# Designing a minibinder against a bacterial FAD-binding protein

The target was a bacterial FAD-binding PCMH-type domain-containing protein.

Target sequence: MPCNKRAPGSGCAALQGFNRMHAVLGASETCIAVHPSDMAVAMAALDAQIETTLPDGTTRTIAIGDLRRLPSATPHVETALGHGEMITAVTLPPPPPGRQLYRKVRDRASYAFVLVSVATVVETSGDRIRSARIAIGGVAPKPWRPREAEYVLAGAAAADAAFSGAETALAGAVGRGGNDFKIPLAKRTLRQTLAAAAEGA

Starting binder sequence: DDDDDDDDERIGSAKEFAFYGNDGKPLPVKLEVRRNPEDGSLTRVIRFVGSASDDDLKKLLKSPSEEALALLRFFFNN

In silico complex, binder last:
């Protein structure tokens, strides 16, 4: 299917070509591009905010996960910023409790491209997960923040069943041939990162 | 007693830092700490010197240079 539904966009070549670096989540029929930034993924896990100033001098705050919109019928619109709106700062809330861990898997065959990245923050109490945060890069047009998987982890025993249950983060993922491998890779990377973060927490 | 730890943290004390993306051009920022007066919680701030475009923000977010990694470690470890 074409990446765009028409004006002003044109067809998306990624749907027909070599697509192993492209999205498996959150893509629309109009676009399957991904956002491959390590810092953006980490900041999404930490609930980073963007402060802006509007042309009339007023300010607002935009969650970093909301700054870049998912593809839609108007794929040429990539940001939530309005006309004349300028960014003044990126802010991070106080560090959340728990162990922060970031894992990145690169594609050695195509040299230095990030295939999948996972940022986690895992807070444990005894043998149980008290809270967890997950952000996944390389799988969606923006850092993927799977709140449902975070809810599955909260209160669960810090064991393989919970980490495997968190793979619901990839629910609804759809490969497009050359990137089918991303789904099991992302699941495995997520599970391993969560387990490692819980061990050190 | 842990509550008597020095809460005289340097609020508004800014460290200047230049973030260099893959294009080699500096993106200067100030690193600040901001206290919420209602609950005393601390927010870490990357303030752009002047205003920044969406493209400047993308440079900050996309370029894992040594300075970017140091900045990320600063926020993750502090």
């Amino acid at each position: 299917m074409p990446c765009n539904k028409r004006a002003p966009g044109s067809g998306c070549a990624a749907l027909q070509g070599f697509n192993r670096m492209h999205a498996v989540l959150g893509a629309s029929e109009t676009c399957i591009a991904v956002h491959p930034s390590d810092m953006a993924v980490a900041m999404a896990a930490l609930d980073a905010q963007i402060e802006t100033t509007l042309p009339d001098g007023t300010t607002r705050t935009i969650a970093i996960g909301d700054l870049r919109r998912l593809p839609s019928a108007t794929p040429h619109v990539e940001t939530a910023l309005g006309h004349g709106e300028m960014i003044t700062a990126v802010t991070l809330p106080p560090p959340p409790p728990g162990r922060q861990l970031y894992r990145k898997v690169r594609d050695r065959a195509s040299y230095a491209f990030v295939l999948v990245s996972v940022a986690t923050v895992v807070e444990t109490s005894g043998d149980r997960i008290r809270s967890a945060r997950i952000a996944i890069g390389g799988v969606a047009p923006k850092p993927w923040r799977p709140r449902e998987a975070e809810y599955v982890l909260a209160g669960a025993a810090a064991a393989d069943a919970a980490f495997s249950g968190a793979e619901t983060a990839l629910a609804g993922a759809v490969g497009r041939g050359g990137n089918d491998f991303k789904i099991p890779l992302a699941k495995r990377t997520l599970r391993q990162t969560l387990a490692a973060a819980a061990e050190g927490a | 007693d842990d509550d008597d730890d020095d809460d005289d943290e340097r609020i508004g004390s800014a460290k200047e830092f230049a973030f260099y993306g893959n294009d080699g051009k500096p993106l200067p920022v100030k690193l600040e700490v901001r206290r919420n007066p209602e609950d005393g919680s601390l927010t870490r701030v990357i303030r752009f010197v002047g205003s920044a475009s969406d493209d400047d923000l993308k440079k900050l977010l996309k370029s894992p240079s040594e300075e970017a990694l140091a900045l990320l470690r600063f926020f993750f470890n502090n």

Structures and outcomes alike were computed, with each verdict resting on a predicted interface rather than an assay.

## The third strand and its neighbours

The first mutant carried R44A, in the binder's third strand, and predicted binding went down. R44 had formed a backbone hydrogen bond with target L92 and packed against it; with alanine, the binder could not be placed reliably. Alanine retains the backbone groups needed for that bond, so the long side chain probably helped hold the strand in position.

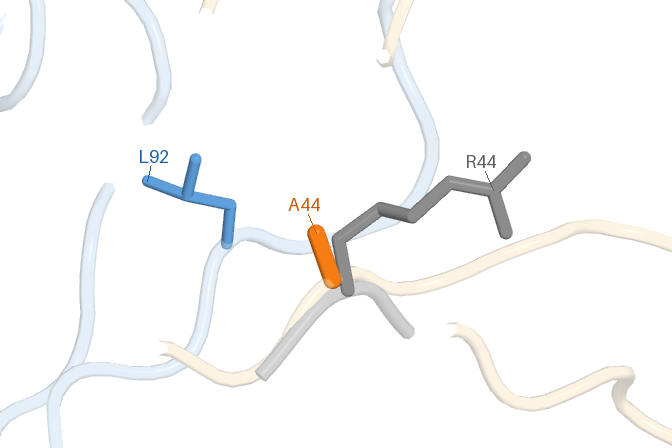
R44A beside target L92, with the old side chain in gray, the new one in orange and the target in blue. In every panel, a dashed line is a polar contact in that particular model; the description keeps to bonds found in a majority of the models.

Against the target, R47F performed far worse in the prediction than the parent sequence, the best design so far. R47, on the same strand, had only grazed target T88 and A89, yet the mutant had no dependable binding geometry. Such light contacts did not explain so large a loss.

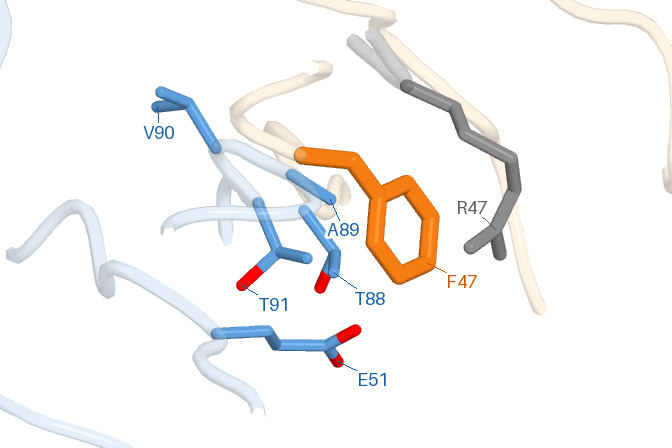
R47F laid onto the parent's pose, with target E51, T88, A89, V90 and T91.

The R34Q/F48W/S51R/A52W mutant was expected to bind far less tightly than the parent sequence. In the parent, R34 on the second strand formed a salt bridge with target E51, F48 lay across target residues I87 to V90, and loop residues S51 and A52 rested on target M86 and I87, respectively. The mutant gave no convincing complex. Removing the charge at 34 or crowding the interface with larger side chains could have been responsible, but the effects could not be separated.

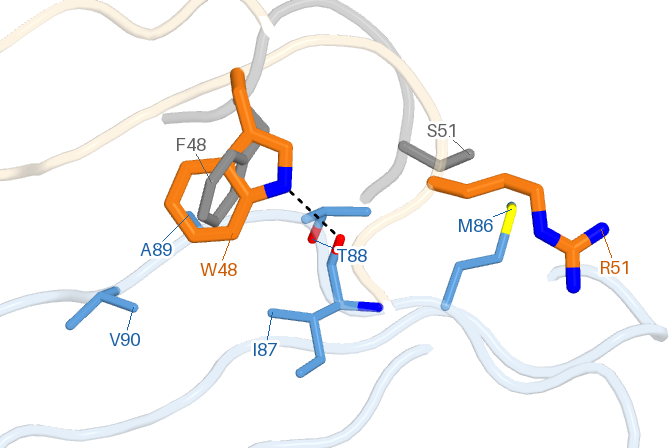
F48W and S51R with target M86, I87, T88, A89 and V90.

## The first helix and the paired strand

What L60G did, in essence, was leave predicted binding as it was. L60, in the binder's first helix, had packed against target V90, whereas glycine merely brushed target P36 and S37. The binder shifted, bringing F48 against target M39 and N77 against target Q100, while R73 hydrogen-bonded to the backbone of target Y102. These contacts may have offset the missing leucine. The change was not kept.

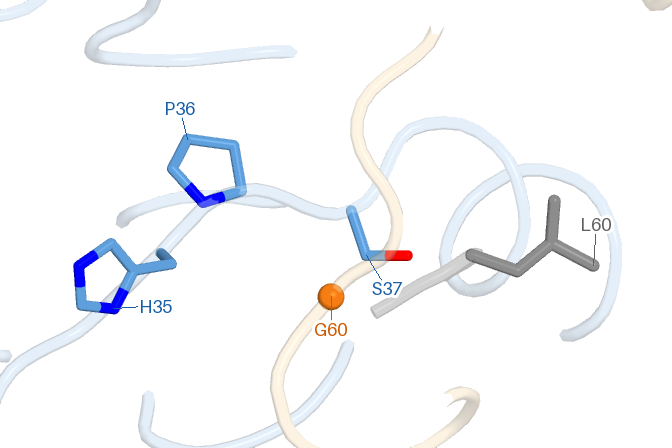
L60G near target H35, P36 and S37, with the old binder laid onto the new pose.

V45L, in the third strand, amounted to a loss for predicted binding. Both valine and leucine lay against target T91, and binder F76 gained a backbone hydrogen bond to target Q100, so the contacts offered no clear cause. One possibility is that valine, being branched at its β-carbon, suited the strand conformation better.

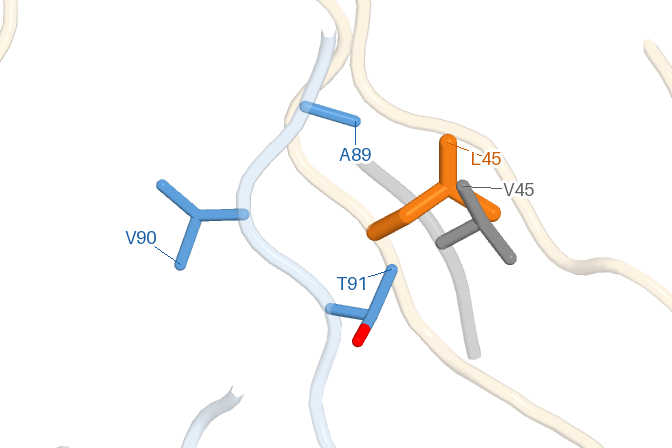
V45L with target A89, V90 and T91.

F48E greatly weakened modelled binding. F48 had joined the third strand to target T88 through a backbone hydrogen bond while packing against target I87, T88, A89 and V90. With glutamate, no trustworthy arrangement emerged. A carboxylate is costly to remove from water, and this largely nonpolar patch probably offered little in return.

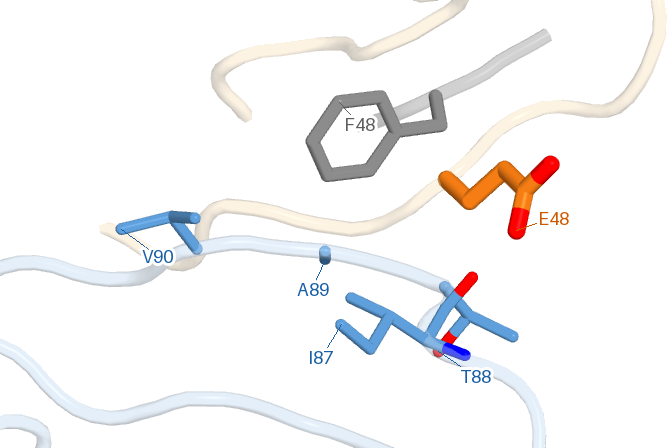
F48E laid onto the parent's pose, with target I87, T88, A89 and V90.

With R44K/L57A, computed binding went down. Lysine preserved both the backbone bond and the packing with target L92. In the first helix, however, L57 had reached target I50, L67 and I87, and alanine reached only I87. Although binder L61 picked up a contact with target R68, underfilling that hydrophobic cluster seemed the likelier cause of the loss; neither change was tested alone.

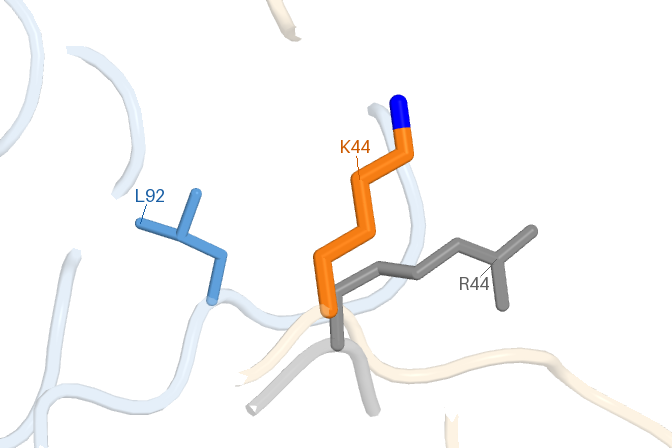
R44K beside target L92.

The L42V/A52L mutant fared far worse than the parent sequence in the prediction. L42, in the third strand, had only skimmed target P93 and P94, whereas A52 both packed against target I87 and shared a backbone hydrogen bond with it. The mutant's position on the target was uncertain. Leucine may have been too bulky where the backbones approached so closely, though L42V could also have contributed. The starting design remained the parent sequence.

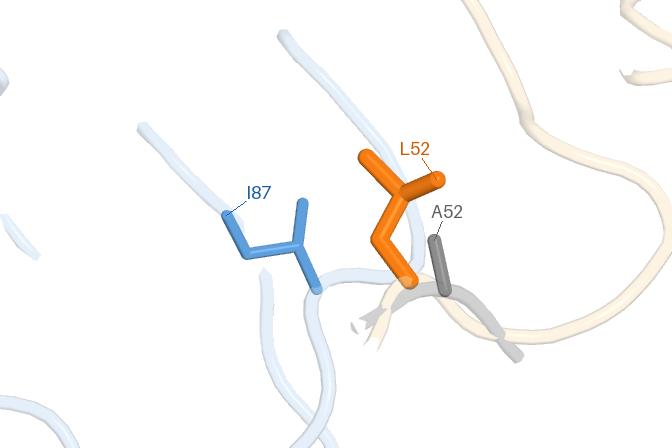
A52L beside target I87.

## The helical face and the adjoining strand

The R44K/K62I/L72A/F75M mutant was expected to bind more tightly than the parent sequence. K44 kept the contacts with target L92. At position 62 of the first helix, a lysine that scarcely reached target S37 became an isoleucine lying against target V34 and P71. In the second helix, L72 had covered target M39, while A72 met target D38 instead. F75 had packed only against target L92, but M75 also reached target M39, A42 and M43.

Flexible methionine plausibly fitted this nonpolar surface better than a rigid ring, perhaps using room freed at 72, although no single change could be credited. Binder L60 and L61 made new backbone hydrogen bonds with target S37, D54 met target L81, and F48 lost its contact with target V90. All four changes were carried forward.

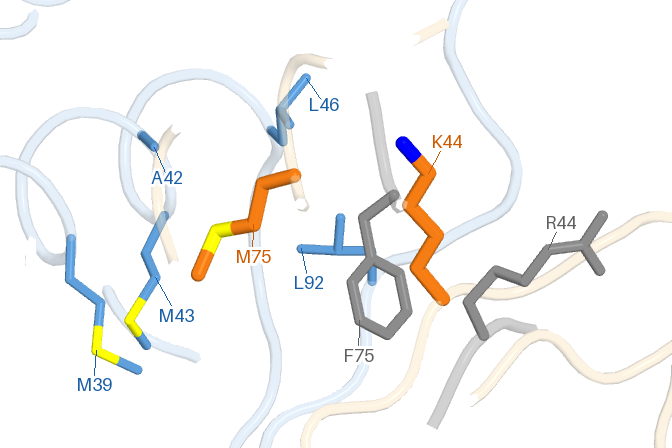
F75M and R44K with target M39, A42, M43, L46 and L92.

What K44Q/L57E/L60F/E66G did was sharply reduce predicted binding. In the new parent sequence, K44 engaged target L92, L57 touched target I50 and I87, L60 contacted target S37 and M39, and E66 in the second helix formed a salt bridge with target R106. The mutant could not be positioned with confidence. Burying a charge at 57 and removing the salt bridge were both plausible causes, but the combination left the question open.

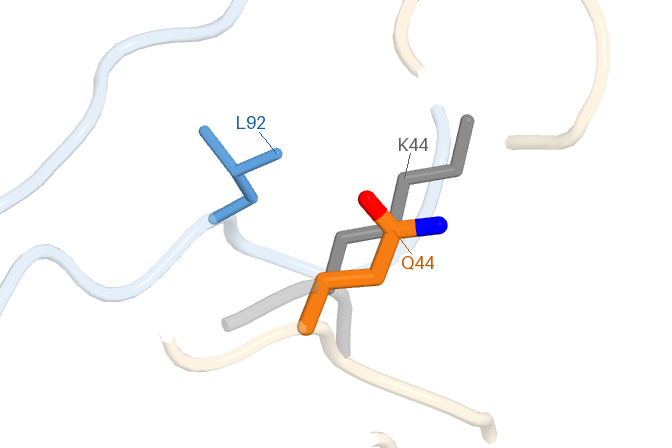
K44Q beside target L92.

R47T counted as a loss for modelled binding. Threonine settled against target A89, which arginine had hardly touched, and binder D54, K58 and L61 gained contacts with target M86, L81 and L67, respectively. However, F48 lost target A89, S51 lost target M86, and A52 lost its backbone bond to target I87. Since both replacements of R47 were harmful, arginine may have supported the strand and following loop indirectly.

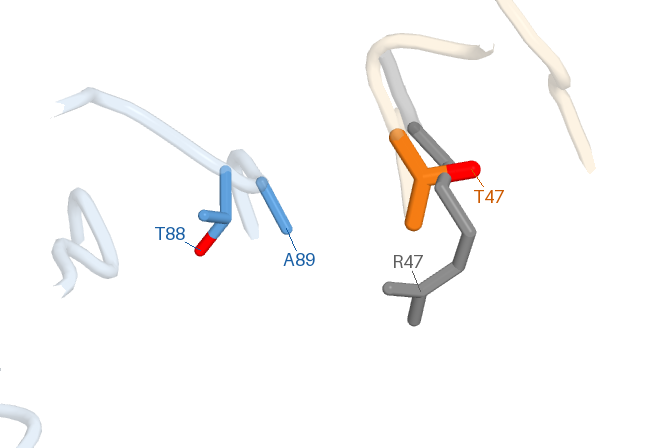
R47T with target T88 and A89.

L57F improved predicted binding. In the parent sequence, this first-helix leucine touched target I50 and I87; phenylalanine kept both and extended to target M43, L67 and V90. The larger ring apparently filled the hydrophobic space between the target's helices and strands more completely. That reading also fitted the losses in the mutants containing L57A and L57E. F57 joined the parent sequence.

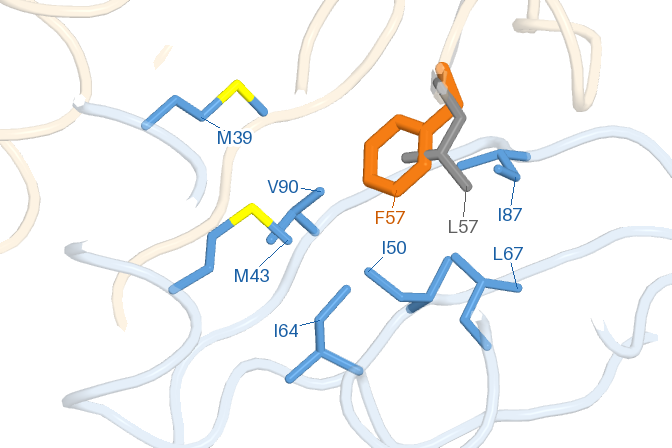
L57F among target M39, M43, I50, I64, L67, I87 and V90.

## The loops, helix end and strand edge

With K44M/A52I, computed binding fell steeply. M44 retained the interactions with target L92, and I52, in the loop, kept the backbone bond to target I87 while adding packing there. Yet the whole binder moved. F19, S41 and T43 gained contacts with target M39, P94 and P93, respectively, while L61 lost its backbone pairing with target S37 and its packing against target A40 and M43. Extra bulk at 52 may have displaced the first helix: every mutant that enlarged A52 did much worse, though each carried other changes.

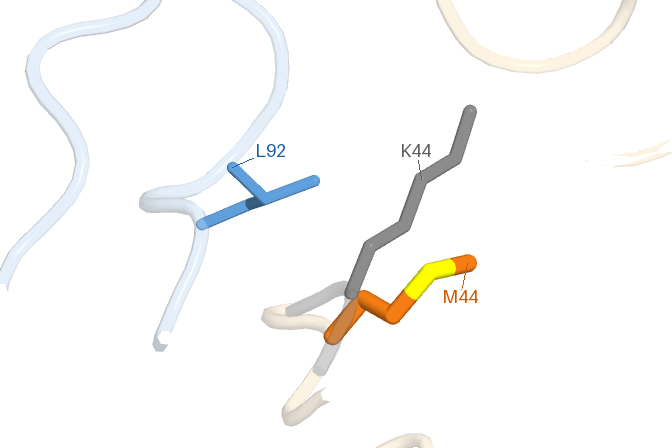
K44M beside target L92.

Against the target, L60F/P64N performed better than the parent sequence in the prediction. F60 lay against target M39, as leucine had, but lacked the backbone bond to target S37. Loop residue N64 just reached target A112, where proline had made no consistent target contact. Elsewhere, binder D54 gained a salt bridge with target R68, S41 met target P94, and binder A68 met target M39. In exchange, F57 lost target M43, L69 lost target D38, and L61 lost its backbone pairing with target S37. The benefit may have come from this redistribution, and could not be assigned to either change. Both were kept.

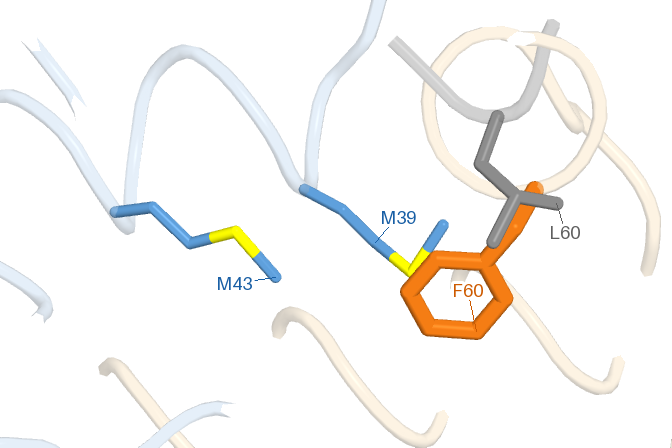
L60F with target M39 and M43.

The I46N/F60Y mutant was expected to bind far less tightly than the parent sequence. I46, in the third strand, had shared a backbone hydrogen bond with target V90, and F60 had rested on target M39. No reliable complex was obtained. Both changes introduced polar groups near nonpolar target side chains, so either might have carried a desolvation penalty.

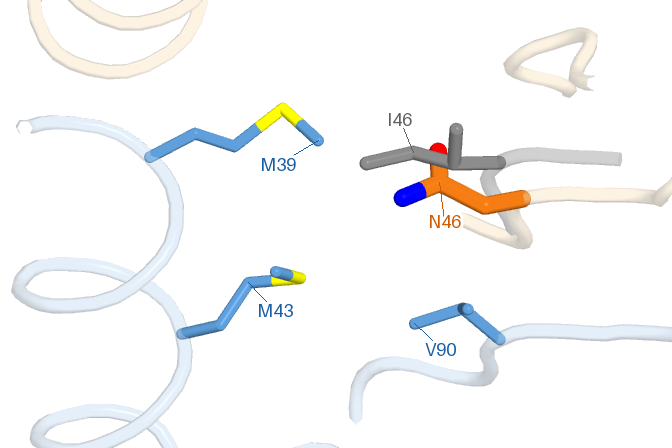
I46N with target M39, M43 and V90.

F48P severely weakened predicted binding. F48 had packed against target I87 and T88 and paired with the backbone of T88; proline made only glancing contact with T88. The binder shifted, and S41, S51 and A52 lost their interactions with target P94, M86 and I87, respectively. New contacts with target A89 and M86 did not compensate. Proline has neither a backbone NH nor an aromatic ring, so it probably disrupted strand pairing and packing together.

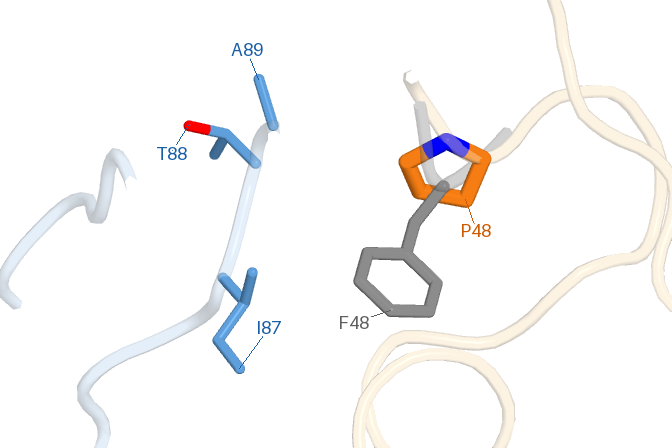
F48P with target T88, I87 and A89.

## The whole interface

The best design overall carried R44K/L57F/L60F/K62I/P64N/L72A/F75M. It was predicted to bind far better than the starting design, and its interface was modelled with confidence.

Final binder sequence: DDDDDDDDERIGSAKEFAFYGNDGKPLPVKLEVRRNPEDGSLTKVIRFVGSASDDDFKKFLISNSEEALALARFMFNN

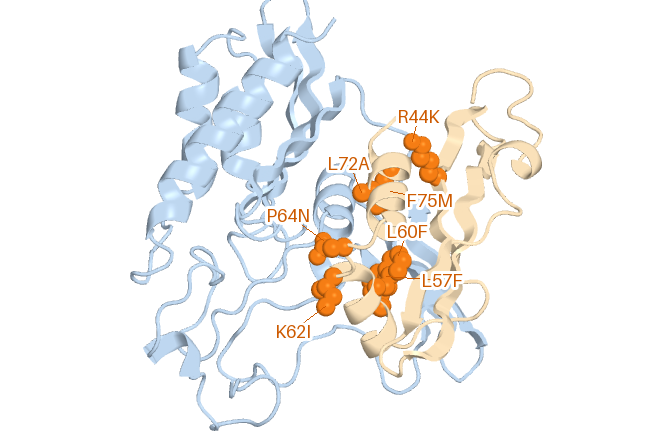
The final complex, with the target in pale blue, the binder in pale orange and side chains that differ from the start as orange spheres.

The predictions favored a binder whose backbone paired with the target's strand, joining binder positions 44, 46, 48 and 52 to target L92, V90, T88 and I87, respectively. Along this stretch they preferred a long basic residue at 44, valine at 45, arginine at 47 and phenylalanine at 48. Evidence from combined changes also suggested keeping position 46 nonpolar and position 52 small.

On the binder's helices, they favored broad hydrophobic packing. The clearest case was F57, against target I50, L67, I87 and V90. F60, I62, A72 and M75 succeeded as parts of combinations, with all but I62 gathering around target M39, while the unchanged F76 occupied a wide patch including target L46, Y102 and V121. Binder R34, D54 and K58 formed salt bridges with target E51, R68 and E78, respectively, though none was tested alone.

The predictions disfavored glutamate or proline at binder position 48, alanine at 44, leucine at 45 and both replacements of R47, despite its sparse contacts. Less directly, they also argued against bulk at 52, a small or charged residue at 57, and added polarity at 46 and 60 together.